Interviewer: The target is the global DNA-binding transcriptional dual regulator from Legionella feeleii.

Target sequence: MSPVTETKSQSLMENNSFAQAIESEIRRFEKHDGISLYGLIMETVERALLQTIMNKCLYNQSRAARMLGLSRTNLRLKLRHYFGDKYFKGQVQL

Starting minibinder: SRREILEGMSEKQLIRVIALLTAANFNAIEAVAEADEDGSEEEDRAVASRGQEIMGLLRMALTIYQRKKDARKAA

Backbone model:
């Protein structure tokens, strides 16, 4: 057996465990009415994606927008929504 | 079609699919962070595009789940 095969098998087991933890959290939230599963899941995933892309692009909003296939305007709305002023510091227009 | 497959699932099955797609989305996000290849904007965009495809499937599954849940409560 090659080390690559063992590493791939371990990664698949870790993914299943991660997915099982997520499933447990979803079922716990479903016991409490008034929580939007759509909002909770989509916002959590989108926040993580945007943070990762901004880090990869060294906070360059135009580059991040191109990588995501978004308009810069749409990206800036999402960044403001999730992170407030984090990515807008030093953008005082004089 | 992918929509037809999801539409055929129960709410319990959809919760499991949603959990799997959420985990897959985080894995795709990690792949974007690891795609550090010089001079290839096309490869960077391809990696990000895979993440967006998984997010599209996740959005579809969540929408169908909510619809089935709403229909059950209305009955």
């Amino acid at each position: 057996m090659s080390p690559v095969t063992e590493t791939k098998s371990q990664s698949l087991m870790e993914n299943n465990s991660f997915a099982q933890a997520i499933e447990s959290e979803i079922r716990r939230f479903e016991k409490h009415d008034g929580i939007s599963l759509y909002g909770l899941i989509m916002e959590t995933v989108e926040r993580a994606l945007l943070q990762t892309i901004m880090n990869k692009c060294l906070y360059n909003q135009s580059r991040a927008a191109r990588m995501l296939g978004l308009s810069r305007t749409n990206l800036r709305l999402k960044l403001r929504h999730y992170f407030g002023d984090k990515y807008f510091k030093g953008q005082v227009q004089l | 079609s992918r929509r037809e497959i999801l539409e055929g699932m129960s709410e319990k099955q959809l919760i499991r699919v949603i959990a799997l797609l959420t985990a897959a989305n985080f894995n795709a996000i990690e792949a974007v962070a690891e795609a550090d290849e010089d001079g290839s904007e096309e490869e960077d965009r391809a990696v990000a595009s895979r993440g967006q495809e998984i997010m599209g499937l996740l959005r579809m599954a969540l929408t169908i789940y909510q619809r089935k849940k709403d229909a059950r409560k209305a009955a």

Designer: The structures, and each mutation's effect on binding, are computed rather than measured.

Interviewer: What does K12D do in the binder's second helix?

Designer: It gives a predicted gain and becomes the incumbent, the design that later candidates build on. The lysine only grazes target R27, another positive side chain. Aspartate forms a salt bridge with it, so charge complementarity is the likely reason.

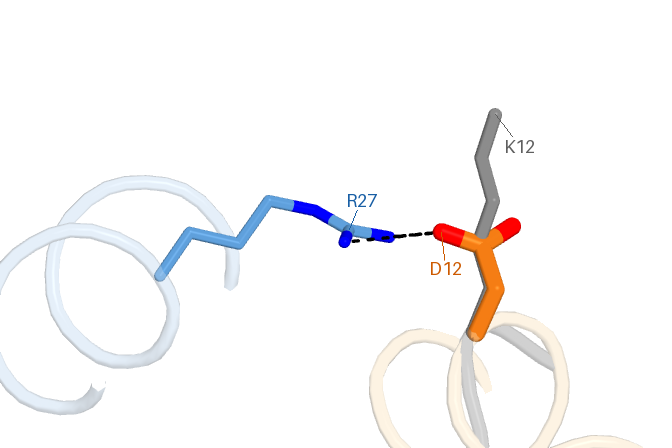
K12D is shown beside target R27, with the old side chain gray, the new one orange and the target blue. Dashes in these pictures mark polar contacts in a single prediction; some don't hold up in repeat predictions, and the text doesn't count them.

Interviewer: And A23L, along the same helix?

Designer: That is predicted to impair binding. Alanine rests against target F18 and A19, and leucine also reaches target N15, but binder A35 loses its backbone hydrogen bond to target K56. The extra bulk may shift how the helix sits.

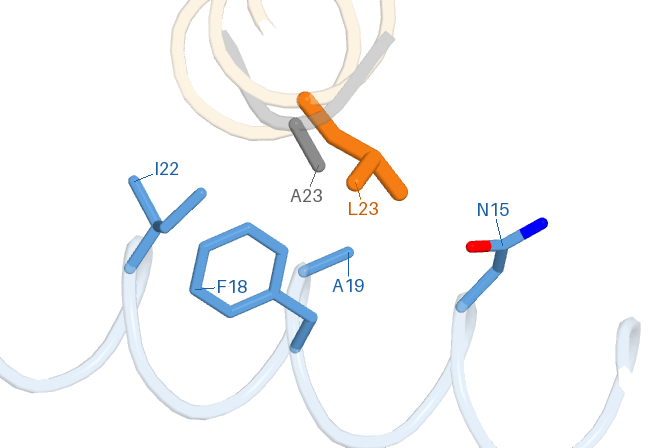
A23L is shown with target N15, F18, A19 and I22.

Interviewer: How does E41H+K69R+K73T fare in the third helix?

Designer: It is a predicted loss. Arginine preserves position 69's salt bridge to target E30, but H41 gives up the bridge to target R66, and T73 the one to target D33. Those lost charge pairs may be responsible, though their effects aren't separated.

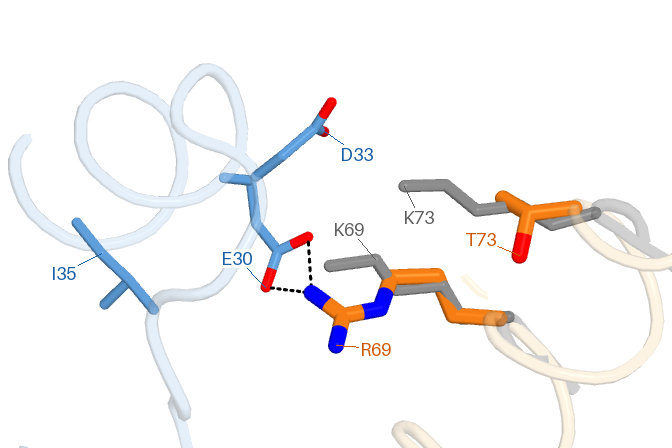
K69R and K73T are shown with target E30, D33 and I35.

Interviewer: What about A19I in the second helix?

Designer: A large predicted loss. The binder's alanine lies against target I22 and E23. With isoleucine, no reliable bound arrangement emerges, so I can only infer that the space is too tight for a branched side chain.

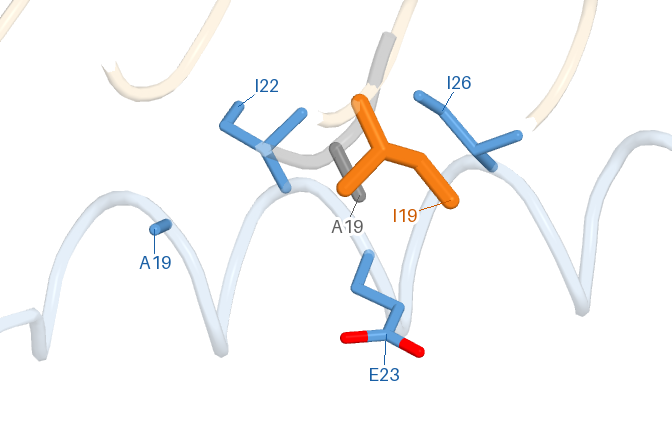
A19I is shown with target A19, I22, E23 and I26.

Interviewer: And L62I in the third helix?

Designer: It is predicted to be deleterious. Leucine meets a hydrophobic patch of target L37, Y38, I41 and M42. Isoleucine is the same size but branches nearer the backbone and misses target L37, which suggests that shape matters here.

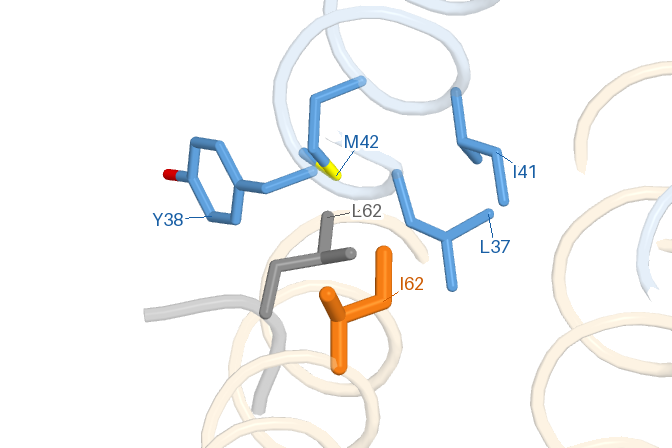
L62I is shown with target L37, Y38, I41 and M42.

Interviewer: What happens with D44N, earlier in that helix?

Designer: It is predicted to be neutral, so the incumbent stays. Aspartate forms a salt bridge with target K56 and leans on target M67, whereas asparagine merely brushes M67. That bridge appears dispensable.

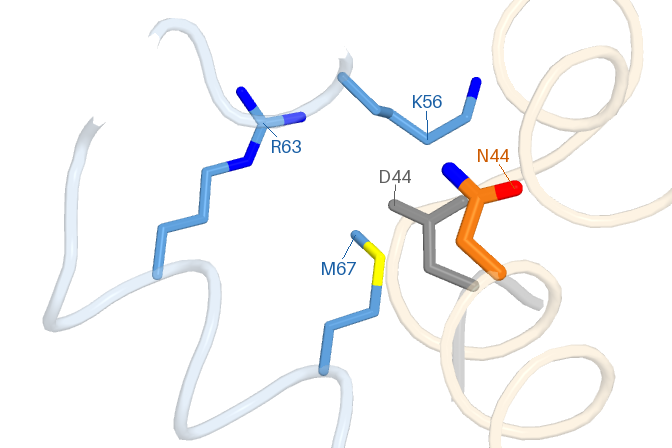
D44N is shown with target K56, R63 and M67.

Interviewer: How about V32S+E41I+Q52I?

Designer: This candidate is predicted to impair binding. In the second helix, serine trades valine's packing against target T52 and I53 for a backbone hydrogen bond to target K56. In the third, I41 drops the bridge to target R66, and I52 replaces a hydrogen bond to target L68's backbone with nonpolar contact. Any of these could contribute.

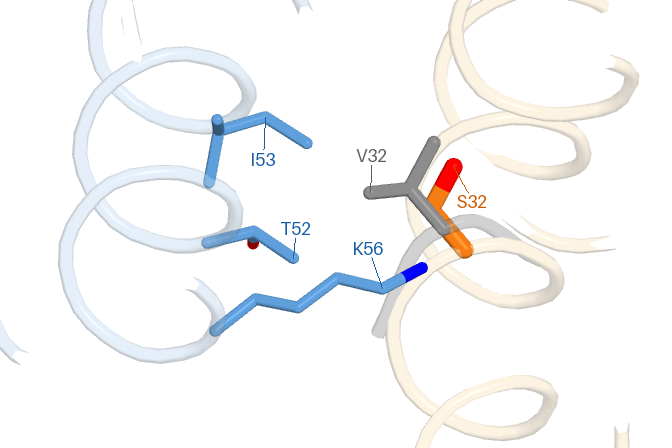
V32S is shown with target T52, I53 and K56.

Interviewer: And T22V+R59E+K69R, across the same two helices?

Designer: Predicted binding is essentially unchanged, and the mutations aren't kept. Valine contacts target I22 as the similarly shaped threonine does. E59 retains the hydrogen bond to target Y38 and the packing against Y38 and M42, while R69 still pairs with target E30. Each seems to cover its predecessor's role.

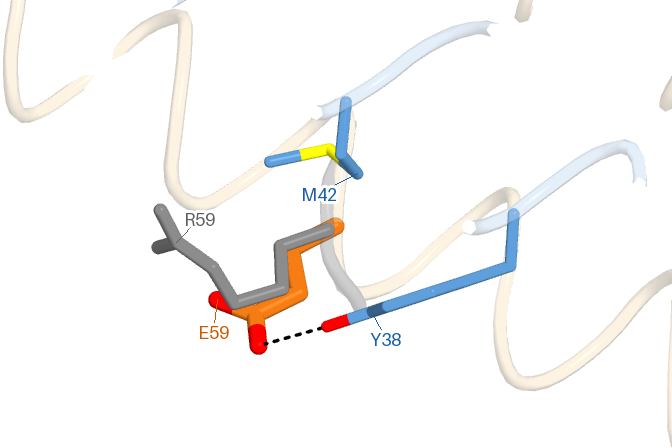
R59E is shown with target Y38 and M42.

Interviewer: What comes of L20V+A35Q+Q66Y?

Designer: A predicted loss. The shorter V20 nearly loses touch with target A19, while Q35, in the loop, keeps the backbone bond to target K56. Y66 hydrogen-bonds to target E30 and settles against target L37 and Y38, but binder L62 and Y65 both lose contact with L37. The tyrosine may be displacing useful neighbours.

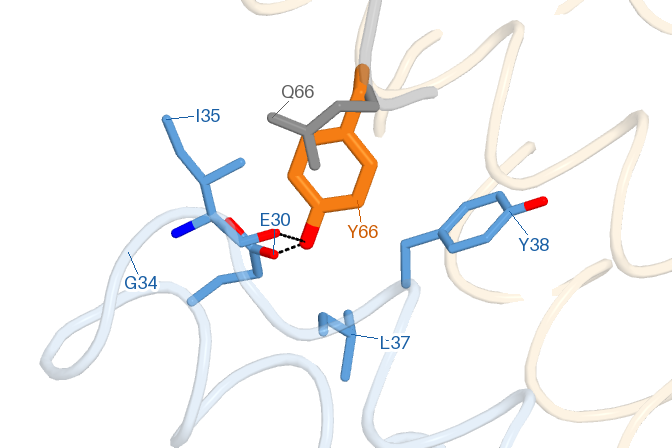
Q66Y is shown with target residues including E30, L37 and Y38.

Interviewer: What about T22L+R45E+Q52R?

Designer: Together they are predicted to be deleterious. L22 reaches beyond target I22 to I41 and V45, which lose their contacts with binder L58 and N25 respectively. E45 removes a positive charge near target R66, and R52 moves a hydrogen bond from the backbone of target L68 to that of M67. Crowding by leucine is plausible, but its effect isn't isolated.

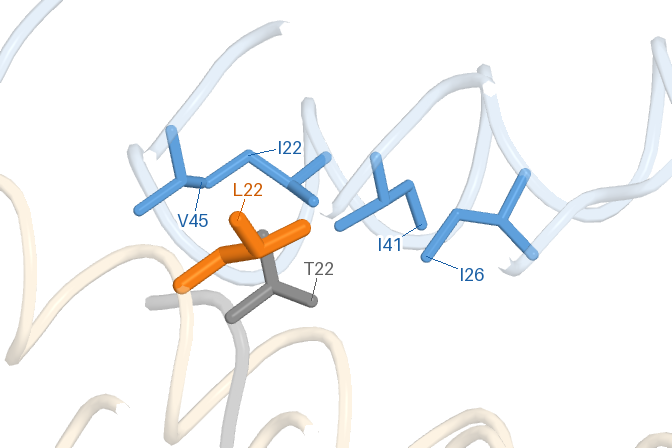
T22L is shown with target I22, I26, I41 and V45.

Interviewer: How does A19F fare?

Designer: It is predicted to impair binding severely. As with isoleucine, the binder has no dependable placement. The ring probably cannot fit where alanine's methyl group meets target I22 and E23.

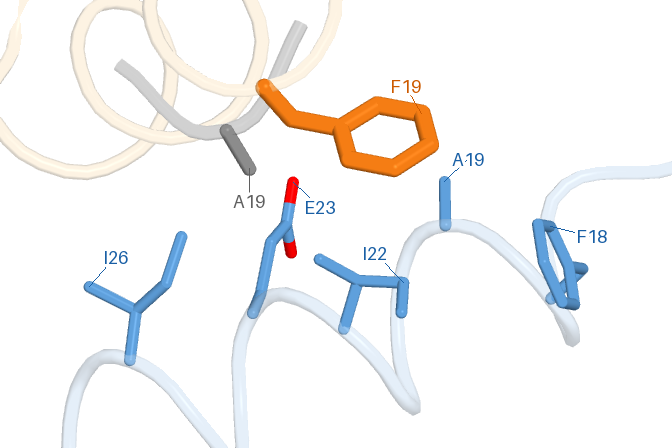
A19F is shown with target F18, A19, I22, E23 and I26.

Interviewer: And N25E in the second helix?

Designer: That is predicted to be beneficial, and it joins K12D in the incumbent. Both side chains lie against target V45. Elsewhere, binder L58 gains contact with target V45 and binder R45 with target M67, while binder D44 loses its bridge to target K56. Subtle repacking may help, but glutamate's own contacts don't explain the result.

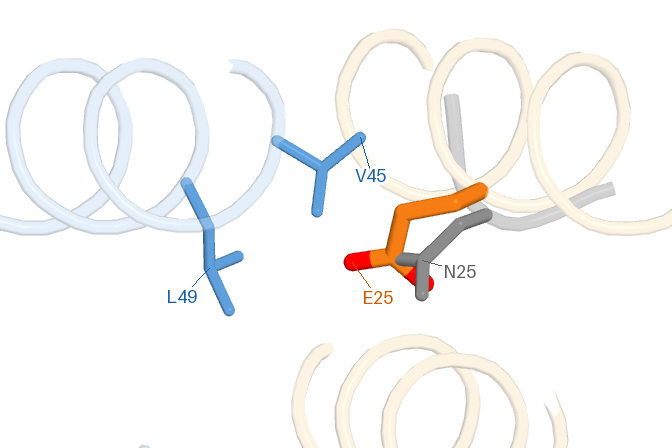
N25E is shown with target V45 and L49.

Interviewer: What does L62A do?

Designer: It brings a large predicted loss. Of target L37, Y38, I41 and M42, alanine reaches only Y38. Taken with L62I, this suggests that the less of the hydrophobic patch this position covers, the greater the cost.

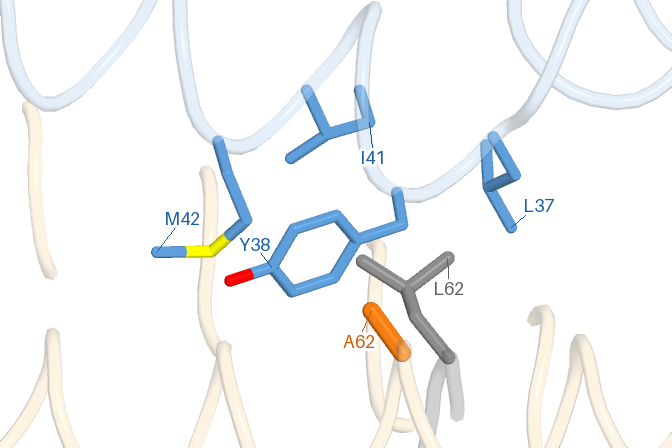
L62A is shown with target L37, Y38, I41 and M42.

Interviewer: And R16N+A19W+N27S, all in the second helix?

Designer: The set is predicted to be strongly deleterious. N16 removes a like charge near target R27, and S27 loses a hydrogen bond to target N15. W19 contacts target I22 and I26 instead of I22 and E23, while binder I15, T22 and A23 all lose packing. Tryptophan wedging the helices apart would fit the other results at 19, though it isn't the only change.

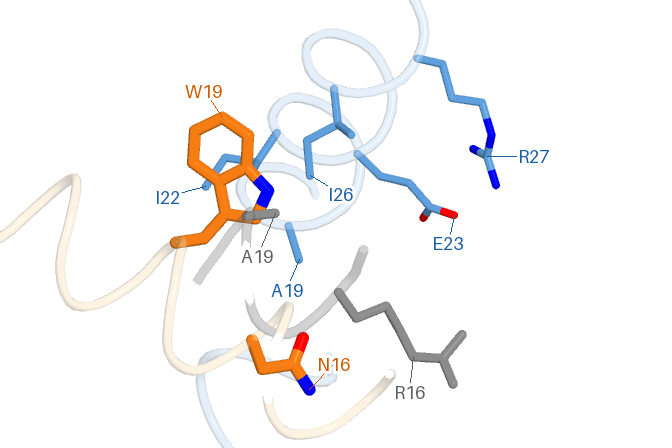
A19W and R16N are shown with target A19, I22, E23, I26 and R27.

Interviewer: What about nearby I15L?

Designer: It makes no appreciable predicted difference, so isoleucine stays. Leucine keeps contact with target R27 but not I26, and binder D12 adds a backbone hydrogen bond to R27. These changes may offset each other.

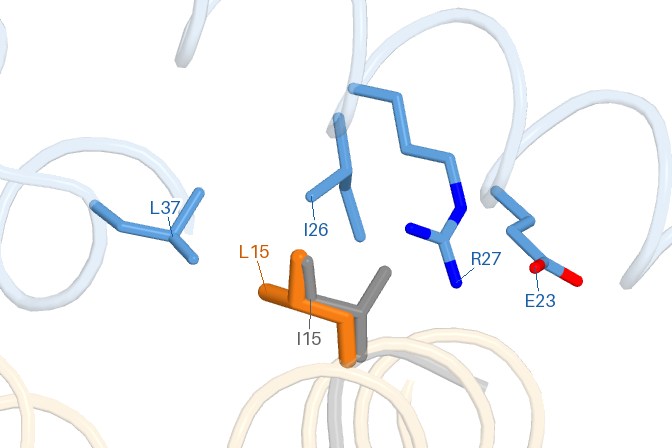
I15L is shown with target E23, I26, R27 and L37.

Interviewer: And E37L, in the loop between the binder's second and third helices?

Designer: It is predicted to improve binding and enters the incumbent. Glutamate only skims target R63. Leucine nestles against target K56 and M67 and makes a backbone hydrogen bond to R63, while distant binder K73 regains its bridge to target D33. Methionine and lysine's hydrocarbon stem probably offer leucine a nonpolar surface despite the surrounding charges.

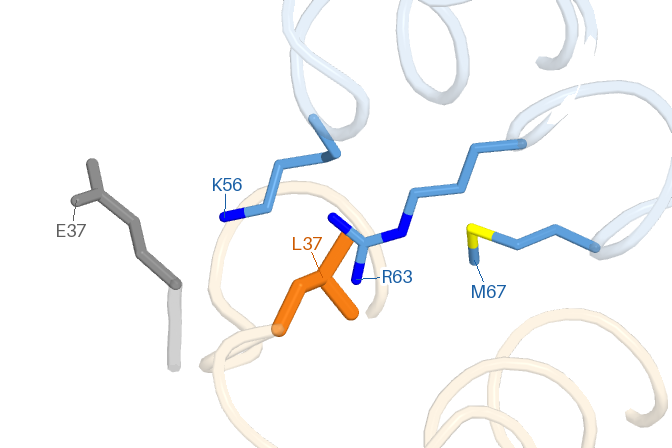
E37L is shown with target K56, R63 and M67, the old binder overlaid on the new pose.

Interviewer: How about E11H+A23F+K73H?

Designer: The result is a predicted loss. H11 gains a hydrogen bond to target E30, but binder K69 loses its salt bridge there, and H73 gives up the bridge to target D33. F23 adds contact with target N15, as leucine does. Lost charge pairs, bulk at 23 or both could be the cause.

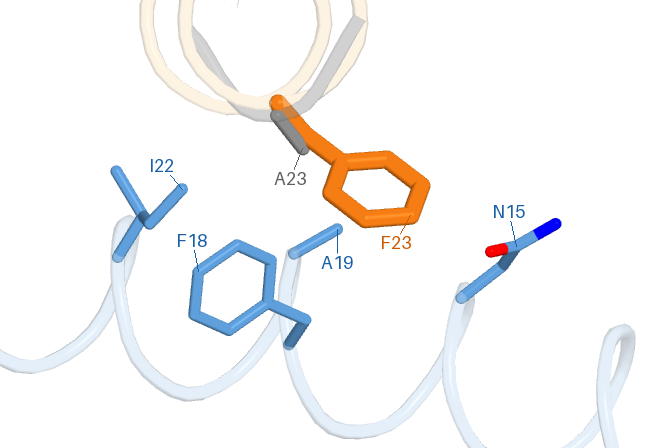
A23F is shown with target N15, F18, A19 and I22.

Interviewer: What does the reversal E25N do?

Designer: It is predicted to impair binding, so glutamate stays. Asparagine still touches target V45, but binder L58 no longer does. This mirrors N25E and is consistent with an indirect effect on packing.

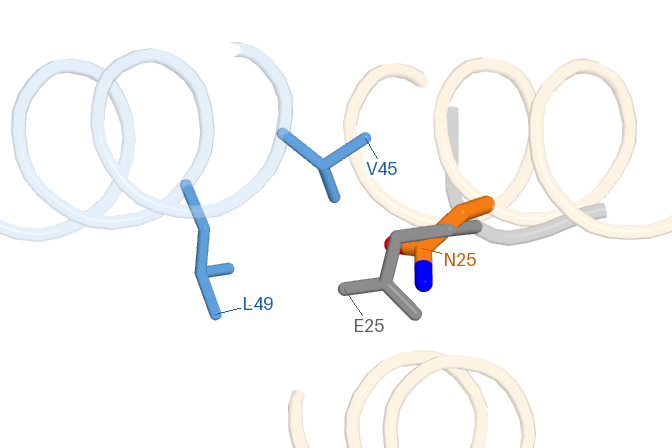
E25N is shown with target V45 and L49.

Interviewer: And A28F+I54L+R59E, across the second and third helices?

Designer: A predicted gain, and all three are kept. Unlike alanine, F28 just reaches target L49. Position 54 has no lasting target contact either way, and E59 preserves arginine's contacts with target Y38 and M42. Elsewhere, binder D44 gains packing against target R63 and R66, while binder V32, M55 and L58 shed some. The contacts don't clearly explain the gain, and no single mutation can take credit.

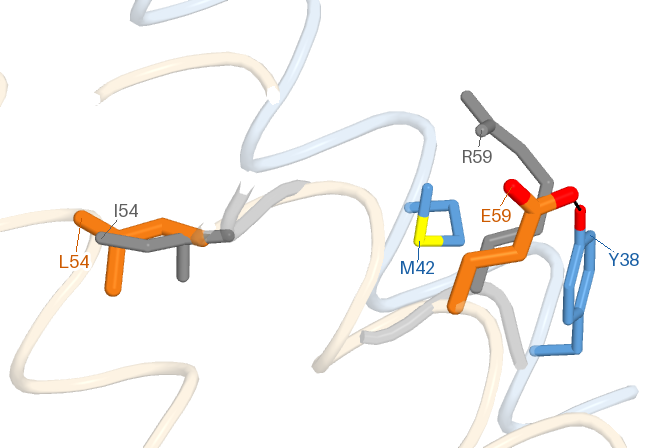
R59E and I54L are shown with target Y38 and M42.

Interviewer: Which candidate ranks highest overall?

Designer: The one carrying K12D+N25E+A28F+E37L+I54L+R59E. It shows a large predicted gain over the start, with a confidently modelled interface.

Its sequence: SRREILEGMSEDQLIRVIALLTAAEFNFIEAVAEADLDGSEEEDRAVASRGQELMGLLEMALTIYQRKKDARKAA

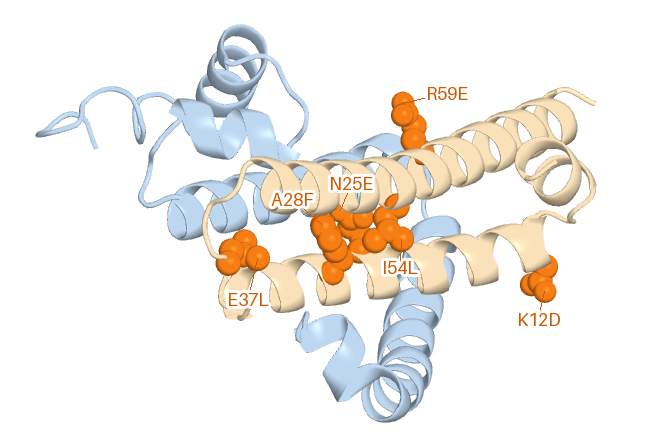
The whole final complex is shown with the target pale blue, the binder pale orange and side chains that differ from the start as orange spheres.

Interviewer: What does this target want from a binder?

Designer: The predictions favor two helices with a closely fitted nonpolar face. Leucine at binder position 62 covers target L37, Y38, I41 and M42, and alanines at binder 19 and 23 suit the close approach to the target helix bearing F18 and I22. Binder F26, I29, M55 and L58 fill out that face, though no candidate varies them.

Around the edges, they favor aspartate at 12 opposite target R27, leucine at loop position 37 against target K56, and glutamate at 25, for less clear reasons. Positive residues at 69 and 73, facing target E30 and D33, look worth keeping, although that evidence comes from combined mutations. Position 59 accepts either arginine or glutamate against target Y38.

They disfavor enlarging binder position 23 and especially 19, and shortening or reshaping the leucine at 62. A bigger side chain's added contacts are no assurance of a predicted gain, particularly when its neighbours lose theirs.